Editing a nanobody against a quercetin dioxygenase-like cupin

An arginine stands out among the leucines and histidines of this site, forming a salt bridge with the starting nanobody. It lies on a strand of the target, a quercetin dioxygenase-like cupin family protein from Actinomycetes. All structures and binding changes described here are computed predictions, not observations.

Target sequence: MPHVESALRSASEEAAAHEKGRSAHLLIHDGPLRQTIIALQAGHVLAEHNSPPAASMYLLRGRVRVTGQDDSEVTQGQIVALTHVRHGVEALEDSVFLLTTVTSQSGESHGDSPESGHQH

Starting binder: DVQLVESGGGLVQAGGSLRLSCAASGFTVSRSDMYWGRQAPGKGREWVSDIFTFGGRIYYASSVKGRFTISRDNAKNTLYLQMNNLKPEDTALYYCVKLTLEYLQFKDVWGQGTQVTVSS

Modelled complex:
Amino acid sequence: MPHVESALRSASEEAAAHEKGRSAHLLIHDGPLRQTIIALQAGHVLAEHNSPPAASMYLLRGRVRVTGQDDSEVTQGQIVALTHVRHGVEALEDSVFLLTTVTSQSGESHGDSPESGHQH
Amino acid sequence: DVQLVESGGGLVQAGGSLRLSCAASGFTVSRSDMYWGRQAPGKGREWVSDIFTFGGRIYYASSVKGRFTISRDNAKNTLYLQMNNLKPEDTALYYCVKLTLEYLQFKDVWGQGTQVTVSS
Repeated sequence: MPHVESALRSASEEAAAHEKGRSAHLLIHDGPLRQTIIALQAGHVLAEHNSPPAASMYLLRGRVRVTGQDDSEVTQGQIVALTHVRHGVEALEDSVFLLTTVTSQSGESHGDSPESGHQH
Repeated sequence: DVQLVESGGGLVQAGGSLRLSCAASGFTVSRSDMYWGRQAPGKGREWVSDIFTFGGRIYYASSVKGRFTISRDNAKNTLYLQMNNLKPEDTALYYCVKLTLEYLQFKDVWGQGTQVTVSS
């Protein structure tokens, strides 16, 4: 069983030690569902690579700004939807958030997407 | 350049054993979330076993738990699947996958697979 608090601490330590100021730990991979802990050091930025069908951010620590939209700030304890809007994420403080995504639905034997769940 | 090459498949009698290898290049297996999947003739892809970096977590599909063991050799940069007590139902193309954790990027890397055929 993954423990979110342990993942938060580990991701924070890795991000602080890394030149790029970020880290990620995959917690859940169940077919199209992924849940990932992402740490981002103050002043660092993430940009969207692909738009998933659905995504949300739950901010566990710190404060970020979702740029390229309404530039809203997300603080600890807030959860926001990220679906289909091109954006960036700027860490205003050292931050950790839980990213939940639904990837593209798997076609049968098509594309690069994972296809099946892995826990019972 | 990221590549995965599976090997070790073949024809084996029911009750037998095989060890599959997934040789990786262009990334470090010990720092990557990876899994084995399989596809039987005329069926969709099925997840078999995962190995996650955070917490060293390993999961198995219920159909293989207790018979299959996922492992890795960091010196050889290789992921393994030890398959014991093989059954005809295990006949499939087996493939390994590297998960991508870049922010909102979902293009995982797939090997081409190695065939396992279990005869009665």

Residues are numbered sequentially along each chain, not by an antibody scheme. Each design makes one edit to the current lead, initially the starting binder, and only predicted improvements are carried forward.

1. The G56S variant is predicted to bind the target about as tightly as the current lead. Neither glycine nor serine at this CDR2 position makes a lasting target contact, which probably explains why the added hydroxyl matters little. Gly56 stays.

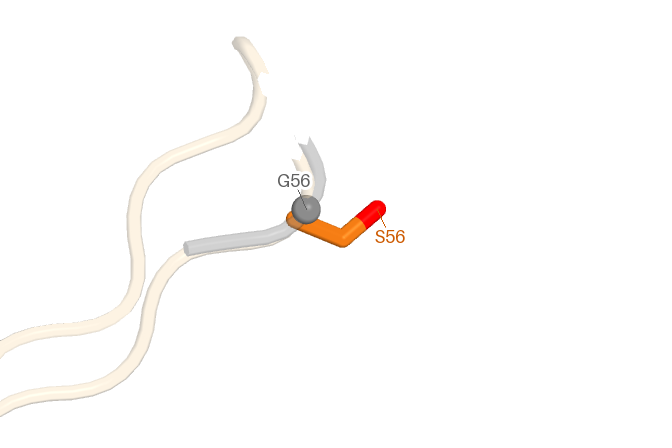
Close-up of G56S, with the old side chain gray and the new one orange; target residues, otherwise blue, are too distant to appear. Here and below, any dashes link polar atoms that lie close in one sampled model; the text follows the consensus of the predictions, so the two can differ.

2. With D108E, binding is expected to fall sharply. The binder's Asp108, in CDR3, forms the salt bridge with target Arg34. Glutamate keeps the charge but adds a methylene, and the variant cannot be placed reliably on the target. This suggests that reach matters as well as charge.

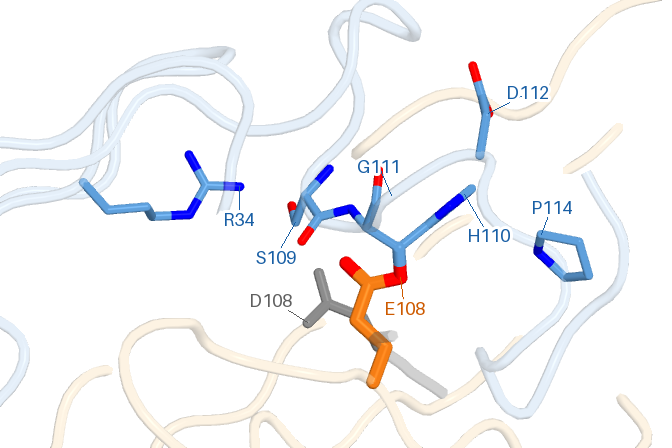
The D108E edit, with target residues including Arg34, His110 and Asp112.

3. In the R57W variant, the binder's modelled hold on the target is weaker. Arg57 in CDR2 hydrogen-bonds to the backbone of target Leu26 and Leu27 and rests against Leu27. Tryptophan probably cannot reproduce those bonds with its rigid ring and single donor, though its placement is uncertain.

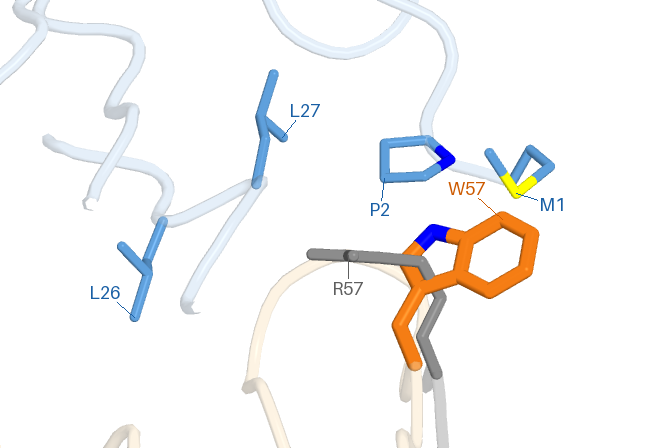
The R57W edit, with target Met1, Pro2, Leu26 and Leu27.

4. If T100V is engineered into the binder, the target is predicted to find it an essentially unchanged partner. Threonine and the similarly shaped valine both just graze target Arg34 from CDR3, so the hydroxyl seems to contribute little. The current lead keeps Thr100.

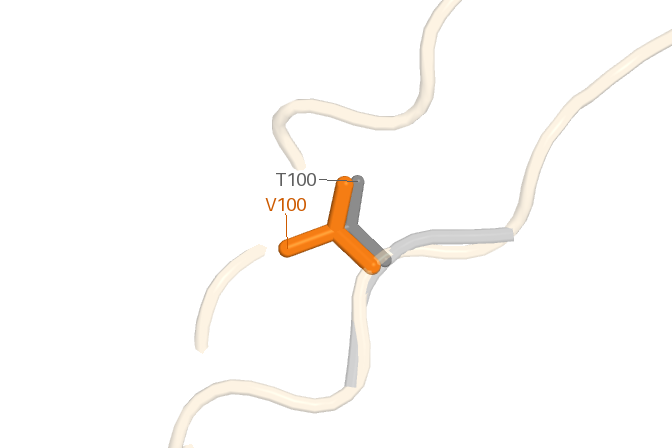
The T100V edit, with no target residue near enough to draw.

5. The D50N complex is predicted to be far less tight than that of the current lead. Asp50 in CDR2 only brushes target His29 and His118, and asparagine yields no dependable arrangement. Such light contacts do not explain the loss, although a negative charge near these histidines may be useful.

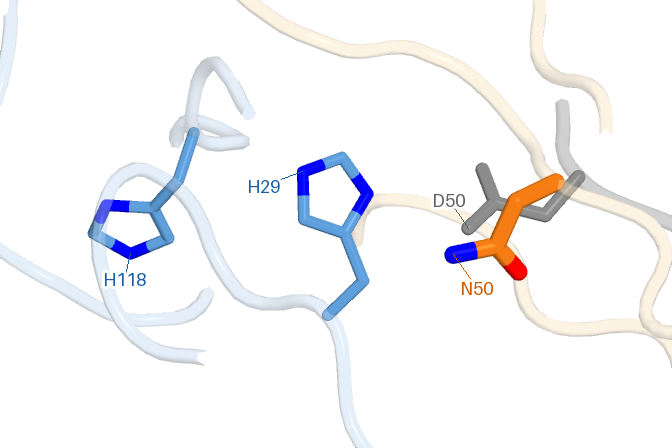
The D50N edit, with target His29 and His118.

6. Once F54G is introduced, binding is expected to decrease greatly. The ring of Phe54 in CDR2 lies against target Ser6 and Ala7 on a helix and His25 and Leu27 on a strand. Glycine leaves the binding mode unresolved, plausibly because nothing remains to bridge those surfaces.

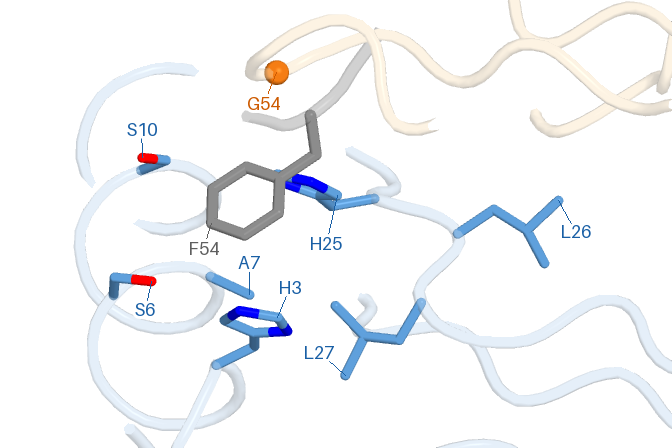
The F54G edit, with target residues including Ser6, Ala7, His25 and Leu27.

7. In the D50Y variant, the computed hold is much weaker. A bulky ring replaces the small CDR2 acid beside target His29 and His118, and no trustworthy pose emerges. Since the similarly sized asparagine also fares badly, lost charge is a likelier common cause than bulk.

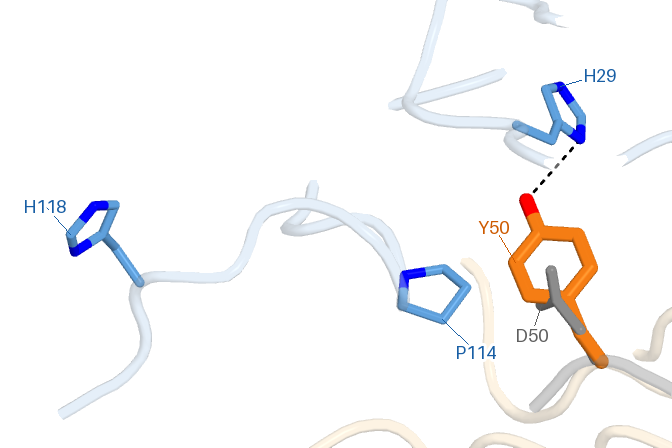
The D50Y edit, with target His29, Pro114 and His118.

8. With L104G, the target is predicted to find the binder a far looser partner. Leu104 in CDR3 makes nonpolar contact with target Pro52 and Leu99, whereas the glycine variant has no well-defined placement. Removing the side chain probably costs that packing and may also loosen the loop.

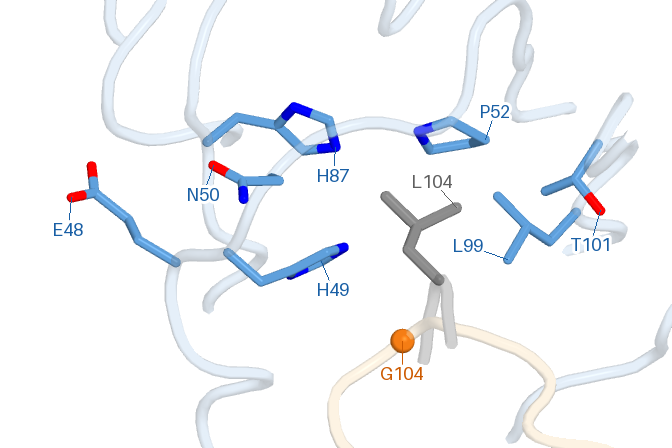
The L104G edit, with target residues including Pro52, His87 and Leu99.

9. The Q105H variant is predicted to bind more tightly than the current lead and replaces it. Gln105 in CDR3 lies against target His49, while histidine meets target Pro52, and the pose shifts. Binder Asp50 gains a hydrogen bond to target His29, and binder Leu99 gains contact with target Leu26 and Arg34. Meanwhile, binder Phe52 and Leu101 lose their packing against target Leu26, and Leu101 also draws away from target Ala24. A flat ring suits a proline surface, but the benefit may equally come from the wider rearrangement.

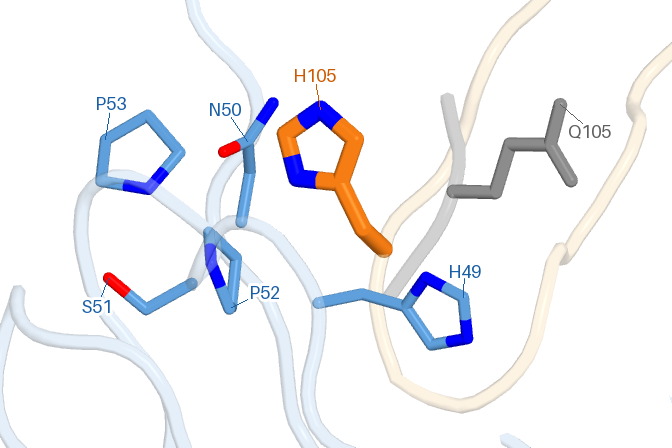
The Q105H edit, with target residues His49 through Pro53.

10. When Y103V is added, binding is expected to drop steeply. In the current lead, Tyr103 in CDR3 rests on target Leu46 and His49. Valine merely skims target Ala47 and His49, the binder moves, and its Leu104 loses contact with target Phe97. A short, branched side chain apparently cannot span the distance that the ring covers.

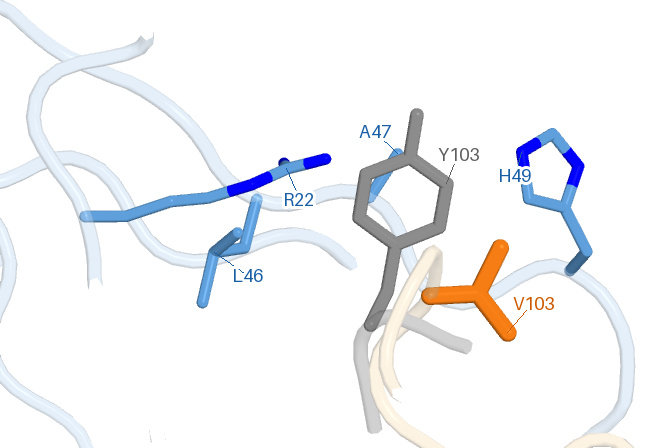
The Y103V edit, with target Arg22, Leu46, Ala47 and His49.

11. In the F52Y variant, the binder's predicted grip is much weaker. Phe52 in CDR2 sits against target His29. Tyrosine adds only a hydroxyl, which may lack room or a hydrogen-bond partner, but the modelled complex is too uncertain to settle the cause.

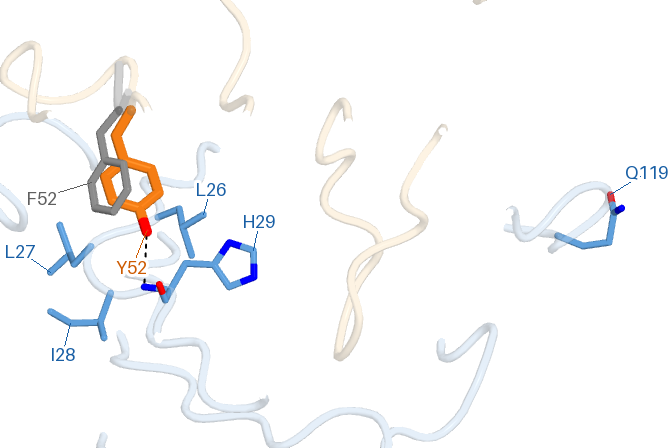
The F52Y edit, with target residues including Leu26, His29 and Gln119.

12. Engineering in R57V is expected to give the target a much looser partner. Valine has no side-chain donor to replace the bonds from binder Arg57 to the backbone of target Leu26 and Leu27, and no reliable pose results. Together with the tryptophan design, this points to a need for arginine's long, polar reach.

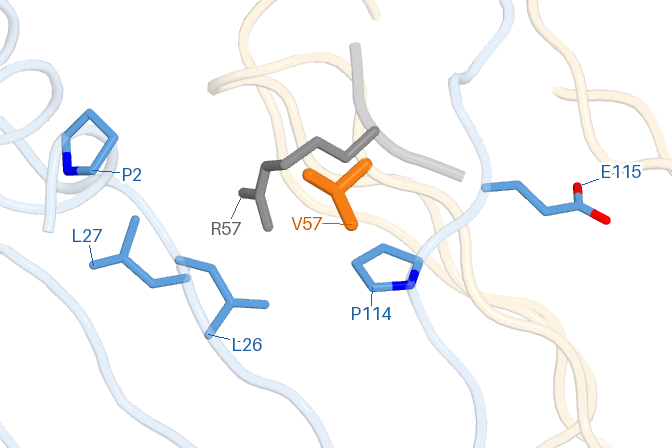
The R57V edit, with target residues including Pro2, Leu26 and Leu27.

13. The F106W complex is predicted to be tighter than that of the current lead. Phe106 in CDR3 contacts target Arg34 and Thr103. Tryptophan keeps both, reaches target Leu26 and hydrogen-bonds to target Thr101, so its larger ring and NH group appear to suit this partly polar patch. Binder Phe52 regains target Leu26 and binder Tyr103 picks up target Ala47, while binder Leu99 and Leu101 lose packing against target Arg34 and Thr36, respectively. The current lead now carries Q105H and F106W.

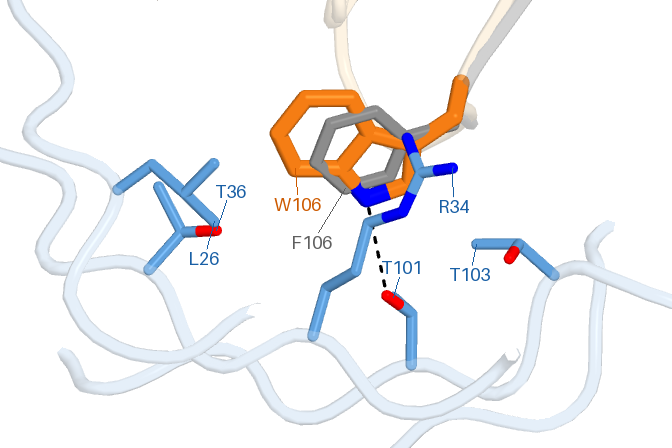
The F106W edit, with target Leu26, Arg34, Thr36, Thr101 and Thr103.

14. With L101F, binding is expected to decrease sharply. Leu101 in CDR3 lightly touches target Ala24, Thr36 and Ile38, while phenylalanine presses against target Ala24, Ile38 and Leu99. The pose changes, bringing binder Leu104 onto target Leu46 and binder Trp106 into a hydrogen bond with target Thr36. However, binder Leu99 loses target Leu26 and His29, and binder Tyr103 loses target Leu46. The displaced packing seems to outweigh the gains.

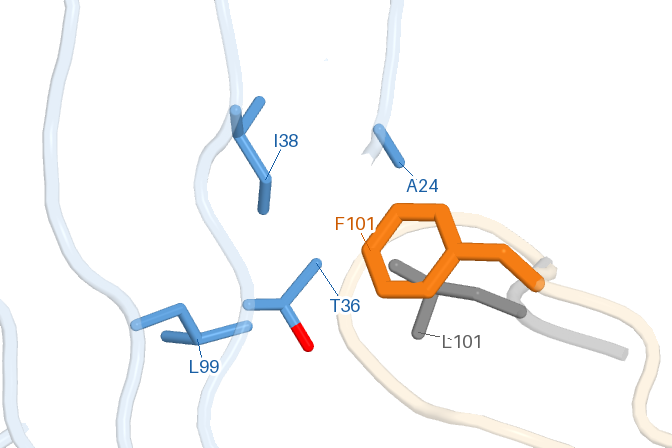
The L101F edit, with target Ala24, Thr36, Ile38 and Leu99.

15. In the L104P variant, the modelled hold is weaker. Binder Leu104 contacts target Leu99, whereas proline meets target His49, Pro52 and His87 in a shifted pose. Binder Tyr103 trades target Ala47 for Ile38 and gains hydrogen bonds to His49 and His87, but binder Phe52 and Leu99 both leave target Leu26. As with glycine, losing leucine's packing and altering the loop backbone may be responsible.

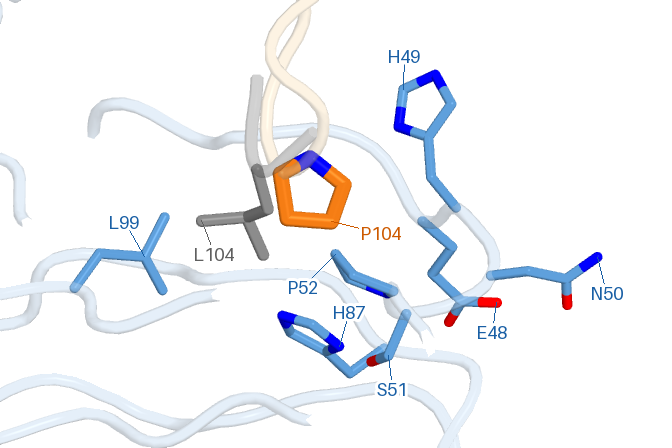
The L104P edit, with target residues including His49, Pro52, His87 and Leu99.

16. If L101V is introduced, the target is predicted to find the binder a far looser partner. Valine replaces leucine's glancing contacts with closer ones to target Ala24 and Leu26. The binder repositions, and its Tyr103 gains target Ile38, Glu48 and Leu82, but its Trp106 loses both target Leu26 and the hydrogen bond to Thr101. Larger and smaller replacements alike disturb the pose, suggesting that leucine lets its neighbours sit well.

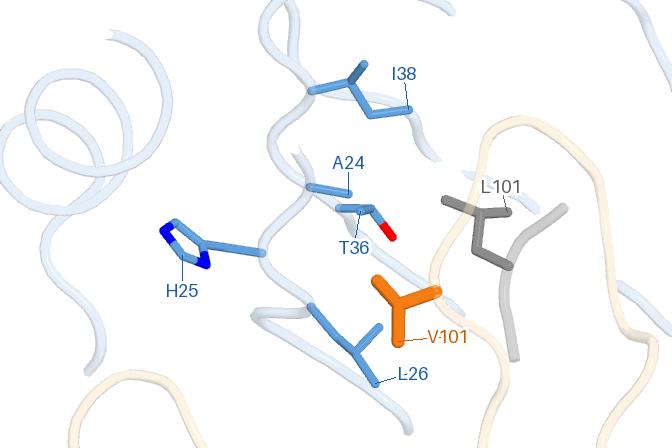
The L101V edit, with target residues including Ala24, Leu26 and Ile38.

17. The D33W variant is predicted to bind far less tightly than the current lead. Asp33 in CDR1 lies against target Leu26. Tryptophan might seem a better match for leucine, yet the variant finds no convincing placement. Crowding is a plausible reason, since binder Phe52, Leu99 and Trp106 already share that target residue.

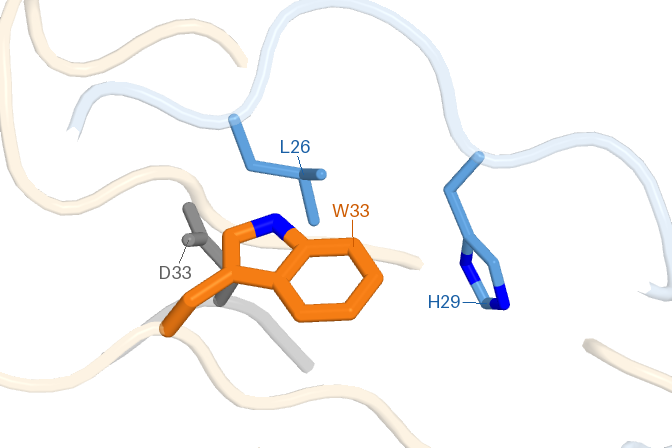
The D33W edit, with target Leu26 and His29.

The best design overall is design 13, carrying Q105H and F106W. It is predicted to bind far better than the starting nanobody, with moderate confidence in its modelled interface.

Final binder: DVQLVESGGGLVQAGGSLRLSCAASGFTVSRSDMYWGRQAPGKGREWVSDIFTFGGRIYYASSVKGRFTISRDNAKNTLYLQMNNLKPEDTALYYCVKLTLEYLHWKDVWGQGTQVTVSS

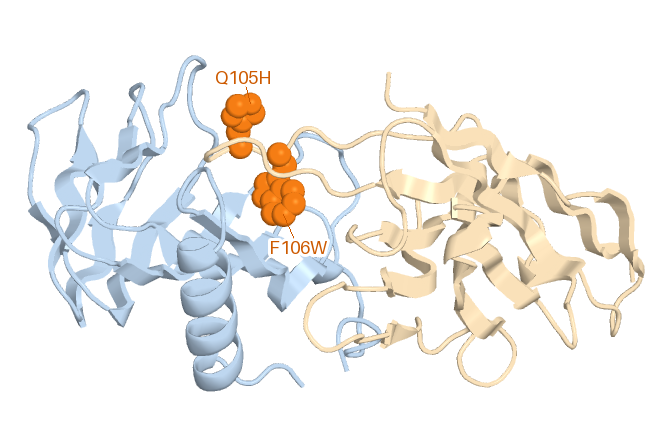
The whole final complex, with the target pale blue, the binder pale orange and the Q105H and F106W side chains as orange spheres.

The predictions favor a binder that covers target Leu26 and His29 with nonpolar and aromatic side chains, here Tyr35, Phe52 and Leu99, while its Phe54 spans the adjacent helix and strand. In CDR3, they favor tyrosine at 103 against target Leu46, leucine at 104 against target Leu99, histidine at 105 beside the target's prolines (Pro53 in the final complex), and tryptophan at 106 for combined packing and hydrogen bonding. The preferred polar partners are specific: binder Asp108 for target Arg34, binder Asp50 for target His29 and Gln119, and binder Arg57 for the strand backbone.

They disfavor trimming binder positions 54, 103 or 104, enlarging 33, 52 or 108, removing the charge at 50 or 57, placing proline at 104, and resizing Leu101. On this target, added local contact is a poor guide unless the rest of the interface also stays well seated.